# Substitutions in a Minibinder against a Clostridium Spore Coat Protein

The target is a spore coat protein from Clostridium.

Target sequence: MIANISSCCTSPLCMNKCIKQCINQPYVNIRVFNLIRLNIGCSIGYFVNGHFNSLVSPVIDFHGSYTGNIPGNANNIRVTIFNYEKVPPAVICIKNYLNAQKVDISVQGTPQHPKCVQLSSDYYNCSTNTINCNCCCKCFK

Starting binder sequence: DDKLKVIVKVGDETKEKEIDISDFKPSDFDSNDIRPLFFTIENADGKKEYFFLFFFNPETKEATADVFVRDFSDGRFKLFSASDIVVKVKYEKI

Structure prediction before any mutation:
């Protein structure tokens, strides 16, 4: 009945503290999970104070994953996932985010028709260091 | 004519190429125009083939790239991040 509604952060002060702690995290992680029999790669491009940076994954094989950590003040993030079975590599998907946030993406489907699914991040579009989300989630239980 | 000048330096070797962007088109994936470019760089360490995928933003006139290096053992390009490669991108309007 109320499973989709967080009841823990009814106080404006608690909610504001949780949001501020999420925003002030020094790093957030972006994770890519490969659920198909296709070798893929991932790049994470982002800006910090107007300067472009990027992280690149190794080959991510079937059931593999990659975690990229970006600064909490990063903006204009682009996550690009590539099919390495193509020469040259082909883009599977691009996900854009205005601000640093915790992101989990799974690559699903078939090797011939791969697709990216962003996994739900319940309640707050916060970057996870778990402490900030745990502060908010203390109310949540 | 609008051009994107790409300058790649690996060690002492420098290569330049121009991409004609007068016919900008958003990609199927987002609002950027996405263009491939291939470089072959030969230096003291040997010959390496690079594939660059450039993302051009027509509003800001900025470009970023993903860089791949060809693995000769299987002939496939893999994402590459190396501090010893300098990529400079310059937008020119003629």
């Amino acid at each position: 009945m109320i499973a989709n509604i967080s009841s823990c952060c009814t106080s404006p002060l608690c909610m504001n503290k949780c949001i501020k702690q999420c925003i002030n995290q020094p790093y957030v992680n972006i994770r890519v999970f490969n659920l198909i029999r296709l070798n893929i790669g991932c790049s994470i491009g982002y800006f910090v104070n107007g300067h472009f940076n990027s992280l690149v994954s190794p080959v991510i094989d079937f059931h593999g994953s990659y975690t990229g950590n970006i600064p909490g003040n990063a903006n204009n993030i682009r996550v690009t996932i590539f099919n390495y079975e193509k020469v040259p590599p082909a883009v599977i998907c691009i996900k854009n985010y205005l601000n640093a946030q915790k992101v989990d993406i799974s690559v699903q489907g078939t090797p011939q028709h791969p697709k990216c699914v962003q996994l739900s991040s319940d309640y707050y579009n916060c970057s996870t260091n778990t402490i900030n989300c745990n502060c908010c989630c203390k109310c949540f239980k | 004519d609008d051009k994107l000048k790409v300058i790649v330096k690996v060690g002492d070797e420098t290569k330049e190429k121009e991409i004609d962007i007068s016919d900008f088109k958003p990609s199927d994936f987002d609002s950027n125009d996405i263009r491939p470019l291939f470089f072959t760089i030969e230096n003291a360490d040997g010959k390496k083939e690079y594939f660059f995928l450039f993302f051009f933003n027509p509003e800001t006139k900025e470009a970023t790239a993903d860089v791949f290096v060809r693995d000769f053992s299987d002939g496939r390009f893999k994402l590459f991040s190396a501090s010893d490669i300098v990529v400079k991108v310059k937008y020119e309007k003629i």

All structures and outcomes here are computed predictions, not laboratory measurements.

## Phe68 to Leu

The first trial changes binder Phe68, a strand residue resting against target Phe82, Tyr84 and Pro89, to Leu. Predicted association is strongly disfavored relative to the starting design, which remains the reference. The variant cannot be placed reliably on the target, suggesting that this aromatic and proline patch needs a broad, flat ring.

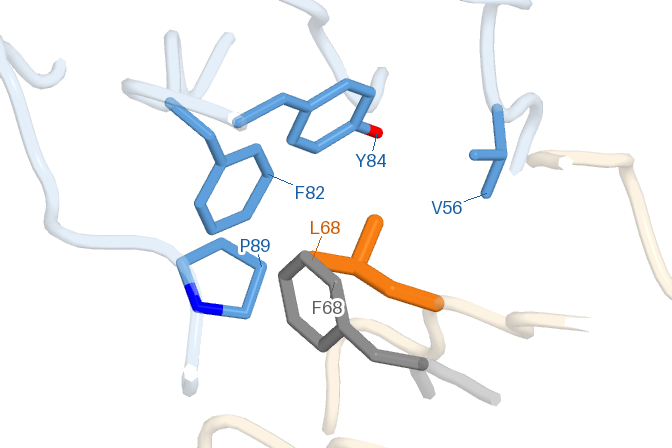
Phe68 to Leu, with the old side chain gray, the new one orange, and target Val56, Phe82, Tyr84 and Pro89 blue. Each close-up shows one of several predicted models, with close polar atoms joined by dashes; only those that persist from model to model count as bonds in the text.

## Ala82 to Met

Binder Ala82, a loop residue without a consistent target partner, becomes Met. Set beside the reference, the variant is predicted to bind far better, and it becomes the new reference. Met82 also finds no consistent partner, and neighboring Ser81 leaves target Val56, so the contacts do not explain the gain.

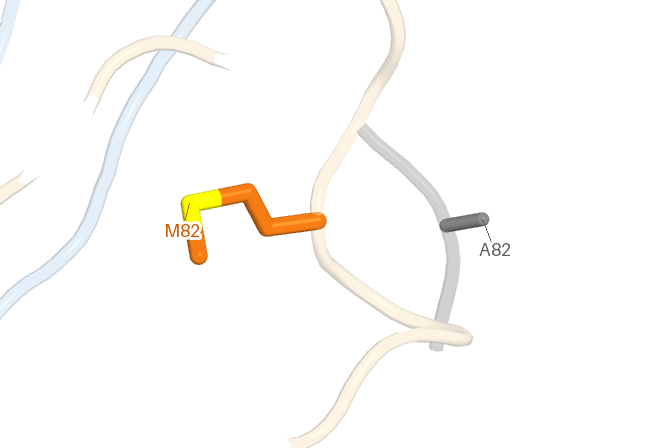
Ala82 to Met, with the old binder laid onto the new pose and no target residue near enough to draw.

## Asn32 to Asp

Binder Asn32, also in a loop and without lasting target contact, becomes Asp. Once this substitution is in the sequence, expected affinity is much lower. Asp32 only grazes target Arg78, while binder Thr64 loses target Phe47. The added charge forms no salt bridge and may instead shift the fit.

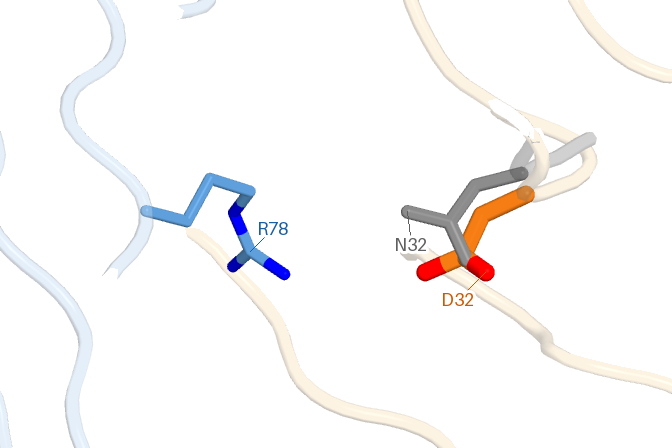
Asn32 to Asp, shown with target Arg78.

## Phe29 to Asn

Binder Phe29, which reaches from a loop onto target Val91, Cys93 and Ile94, becomes Asn. The variant is predicted to lose much of its affinity. Asn29 merely brushes target Ile94; a small polar amide probably cannot cover this hydrophobic stretch of strand as the ring does.

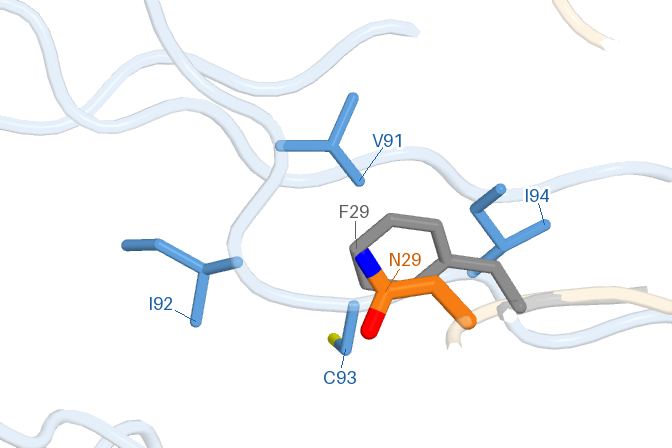
Phe29 to Asn, shown with target Val91, Ile92, Cys93 and Ile94.

## Thr64 to Ser

Binder Thr64, a strand residue that lies against target Phe47 and Phe52 and hydrogen-bonds to Arg78, becomes Ser. Judged against the reference, this confers greatly diminished modelled binding. Ser64 keeps the hydrogen bond and Phe52 but loses Phe47, which suggests that threonine's methyl group matters. A new hydrogen bond from binder Arg76 to the backbone of target Tyr84 does not compensate.

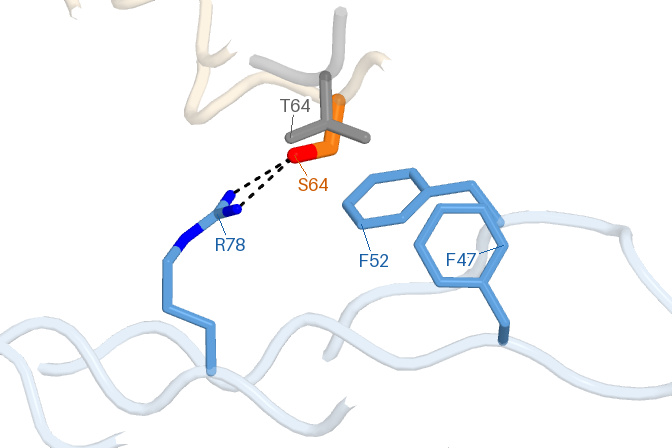
Thr64 to Ser, shown with target Phe47, Phe52 and Arg78.

## Leu53 to Ile

Binder Leu53, on a strand facing target Phe82, becomes Ile. For this binder, computed association is heavily disfavored. Ile53 only skims target Phe82, Pro89 and Val91. Binder Asp30 and Phe51 lose packing on target Ile94 and Pro89, respectively, and the salt bridge from binder Arg76 to target Glu85 opens. Branching closer to the backbone seems to disturb the wider fit, even at equal volume.

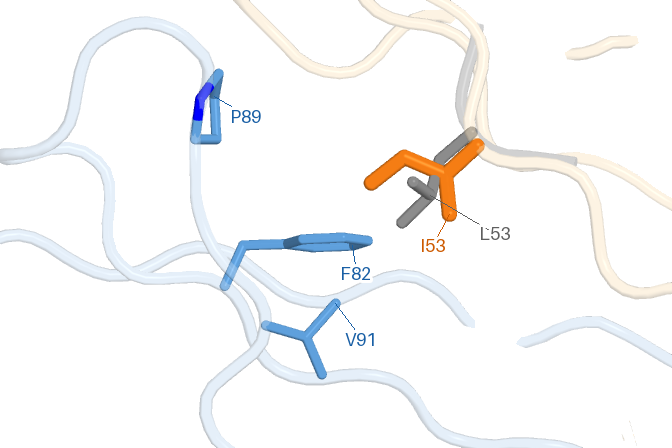
Leu53 to Ile, shown with target Phe82, Pro89 and Val91.

## Ala65 to Pro

Binder Ala65, a strand residue in marginal contact with target Phe52 and Arg78, becomes Pro. Compared with the reference, predicted binding is better. Pro65 settles against target Phe52, plausibly because its ring offers the aromatic side chain more nonpolar surface. The reference now carries both Pro65 and Met82.

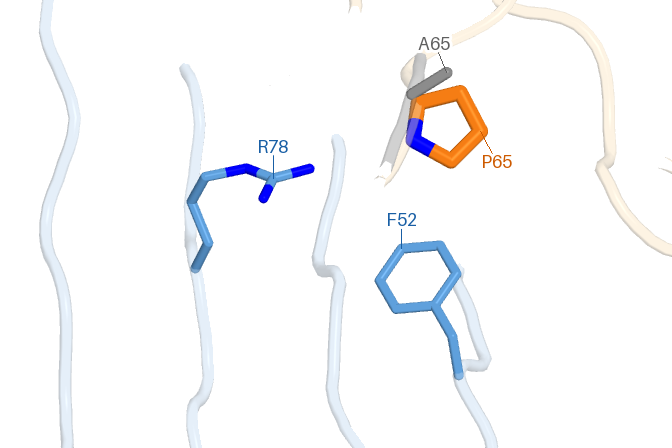
Ala65 to Pro, shown with target Phe52 and Arg78.

## Asp30 to Ala

Binder Asp30, a loop residue that leans on target Ile94 and hydrogen-bonds to Asn96, becomes Ala. With Ala in place, expected affinity is far lower. Both contacts disappear, and adjacent Phe29 comes away from target Val91, Ile92 and Cys93, although some packing is gained elsewhere. Asp30 probably holds the loop where Phe29 can engage.

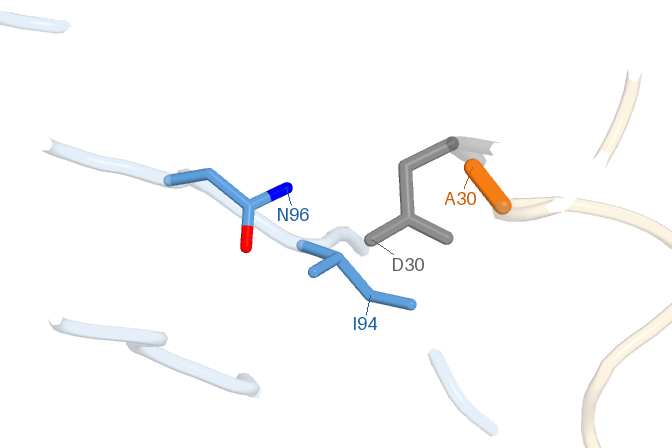
Asp30 to Ala, shown with target Ile94 and Asn96.

## Phe77 to Trp

Binder Phe77, a strand residue against Val87 and Pro89 of a target loop, becomes Trp. The variant suffers a large loss of predicted affinity. Trp77 trades Val87 for Pro88, while binder Arg76 loses its salt bridge and Lys78 leaves target Val59 and Tyr84. The larger ring appears to displace its strand, outweighing new polar links from binder Asp66 to target Arg78 and Thr80.

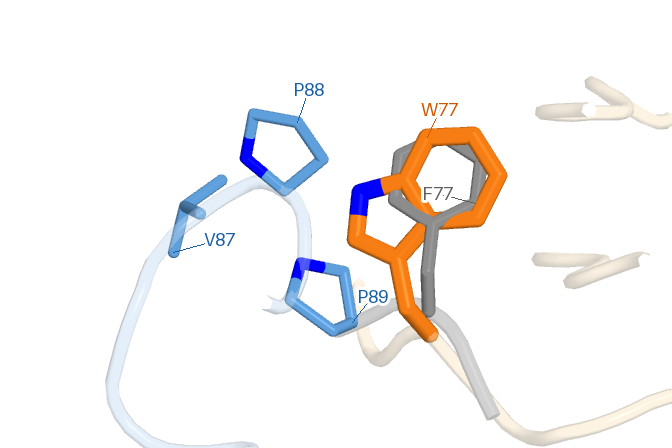
Phe77 to Trp, shown with target Val87, Pro88 and Pro89.

## Phe77 to Arg

The same binder Phe77, partner of target Val87 and Pro89, becomes Arg. Relative to the reference, this sharply diminishes modelled binding. No dependable bound arrangement emerges; a flexible, charged side chain is presumably a poor match for these nonpolar residues.

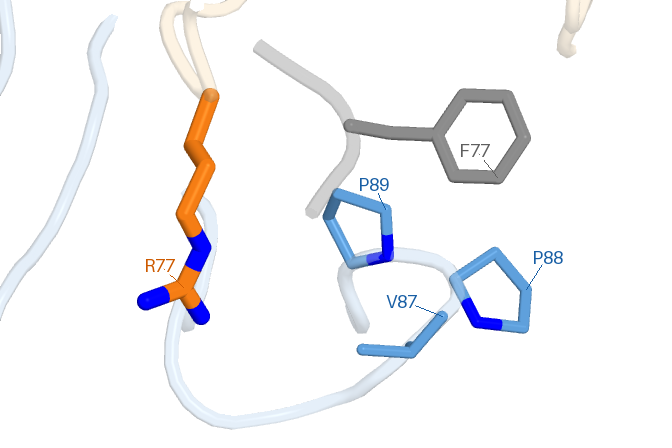
Phe77 to Arg, laid onto the earlier design's pose, with target Val87, Pro88 and Pro89.

## Thr64 to Ile

Binder Thr64, in contact with target Phe47, Phe52 and Arg78, now becomes Ile. Predicted association is strongly disfavored, and the binder's placement becomes uncertain. Ile adds bulk and lacks a hydroxyl to offer Arg78. Taken with the Ser trial, this suggests that the site needs both methyl and hydroxyl in a compact side chain.

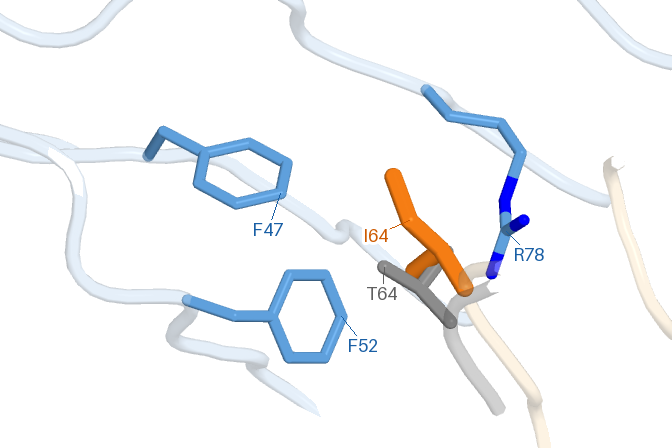
Thr64 to Ile, shown with target Phe47, Phe52 and Arg78.

## Phe77 to Leu

Leu replaces binder Phe77 beside target Val87 and Pro89. Against the reference, predicted binding is far worse, and no reliable docking is found. Hydrophobicity alone seems insufficient: the Trp, Arg and Leu variants together point to an aromatic ring of phenylalanine's size.

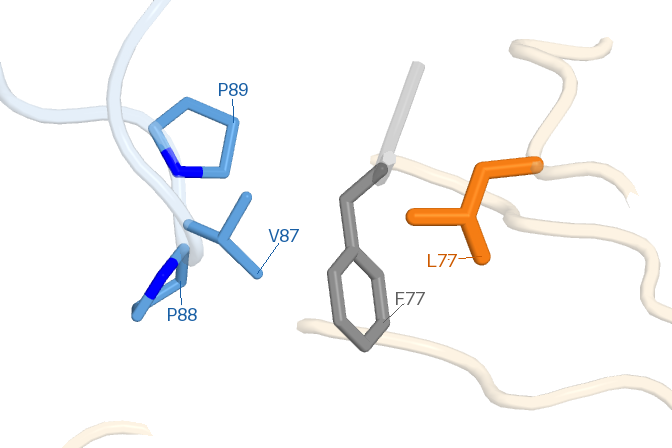
Phe77 to Leu, laid onto the earlier design's pose, with target Val87, Pro88 and Pro89.

## Asn32 to Trp

Binder Asn32, still without a regular target partner, becomes Trp. Once Trp is present, expected affinity is lower. Trp32 lies against target Arg78, Ile94 and Asn96, hydrogen-bonding to the last, and binder Phe55 and Asp66 gain contacts. However, binder Asp30 loses target Ile94, binder Phe77 loses target Val87, and the Arg76 salt bridge breaks. The new interactions apparently displace more valuable ones.

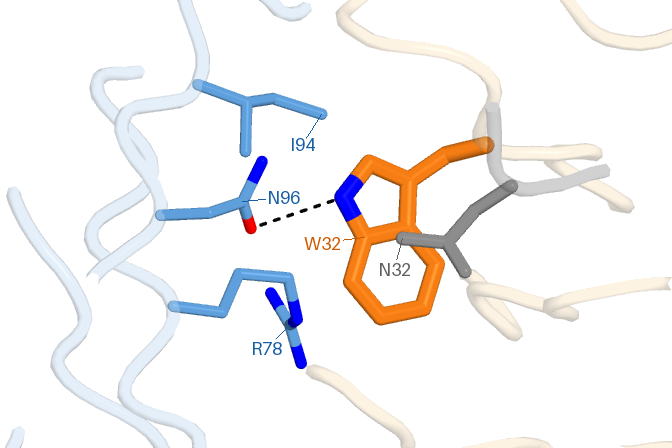
Asn32 to Trp, shown with target Arg78, Ile94 and Asn96.

## Leu79 to Met

Binder Leu79 becomes Met. From its strand, the leucine nestles among target Gly41, Cys42, Ser43, Val56, Phe82 and Tyr84, with a backbone hydrogen bond to Tyr84. The variant is predicted to lose affinity by a wide margin. Met79 gives up Gly41, Cys42 and the hydrogen bond, and binder Lys78 leaves target Val59 and Tyr84. An unbranched chain probably seats the strand less snugly.

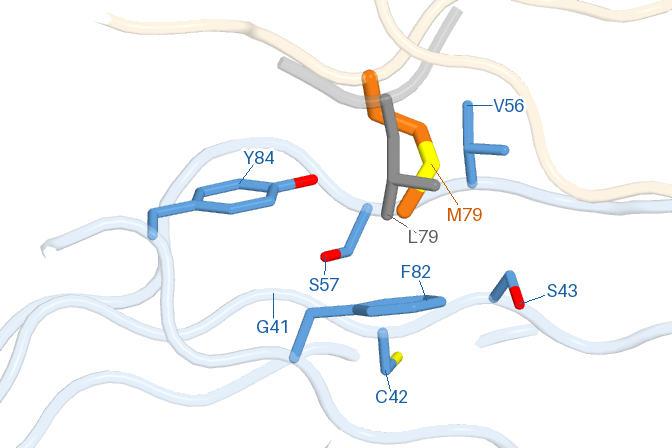
Leu79 to Met, shown with target Gly41, Cys42, Ser43, Val56, Ser57, Phe82 and Tyr84.

## Glu62 to Val

Binder Glu62, a strand residue that just reaches target Phe47, becomes Val. Judged against the reference, the substitution leaves modelled binding about the same and is not carried forward. Val62 meets Phe47 just as lightly, so the position is probably too peripheral for its charge to matter.

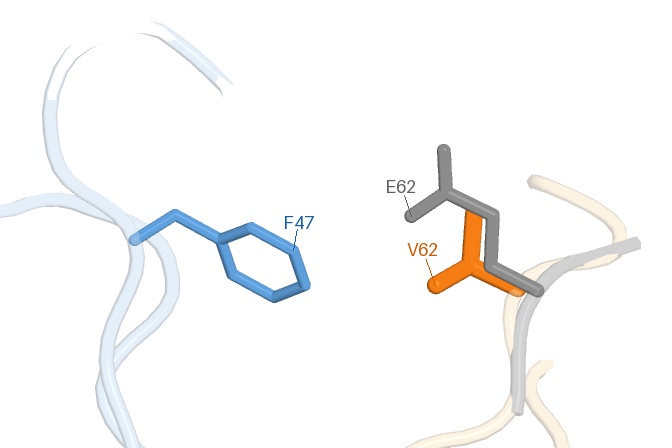
Glu62 to Val, shown with target Phe47.

## Phe55 to Trp

Binder Phe55, a strand residue against target Arg78 and Ile94, becomes Trp. Computed association is greatly disfavored relative to the reference. Trp55 keeps both partners and adds target Val91, and binder Asp66 and Phe77 also gain contacts. Yet binder Asp30 and Lys78 lose target Ile94 and Tyr84, respectively, so the extra bulk may loosen the fit elsewhere.

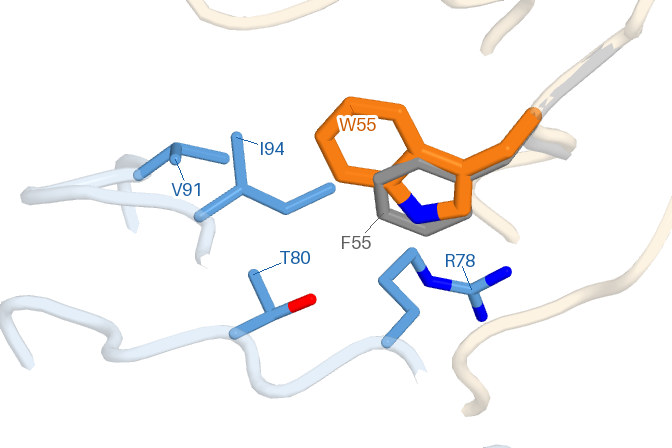
Phe55 to Trp, shown with target Arg78, Thr80, Val91 and Ile94.

## The resulting design and the target's preferences

The best design combines Ala82 to Met with Ala65 to Pro. It is predicted to bind far better than the starting design, through a confidently modelled interface.

Final binder sequence: DDKLKVIVKVGDETKEKEIDISDFKPSDFDSNDIRPLFFTIENADGKKEYFFLFFFNPETKEATPDVFVRDFSDGRFKLFSMSDIVVKVKYEKI

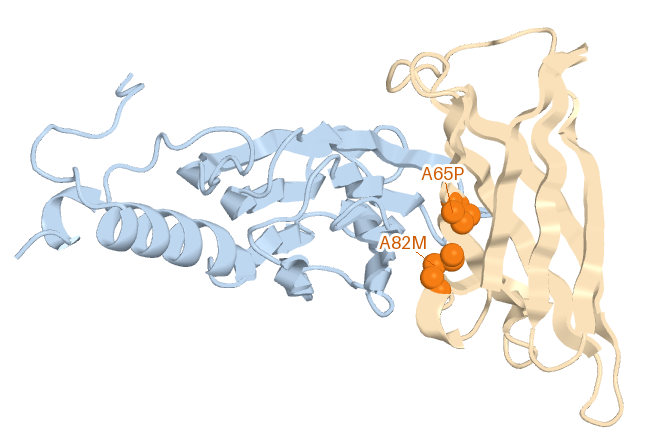
The final complex, with the target pale blue, the binder pale orange, and the substituted Pro65 and Met82 side chains as orange spheres.

The predictions favor closely fitted nonpolar side chains on the binder: Phe29 on the target strand from Val91 to Ile94, Phe68 on target Phe82, Tyr84 and Pro89, and Phe77 on target Val87 and Pro89. They favor leucine's shape at binder positions 53 and 79, around target Phe82, and Phe over Trp at 55. Binder Thr64 and Asp30 pair packing with hydrogen bonds to target Arg78 and Asn96, respectively. Binder Pro65 adds packing on target Phe52, while Met82 is favored for reasons the contacts leave open.

The predictions weigh against enlarging binder Phe55 or Phe77, removing the rings at 29, 68 or 77, and placing Asp or Trp at 32. They also disfavor extra contacts that come at the expense of those already made by binder Asp30 and the strand from Arg76 to Leu79.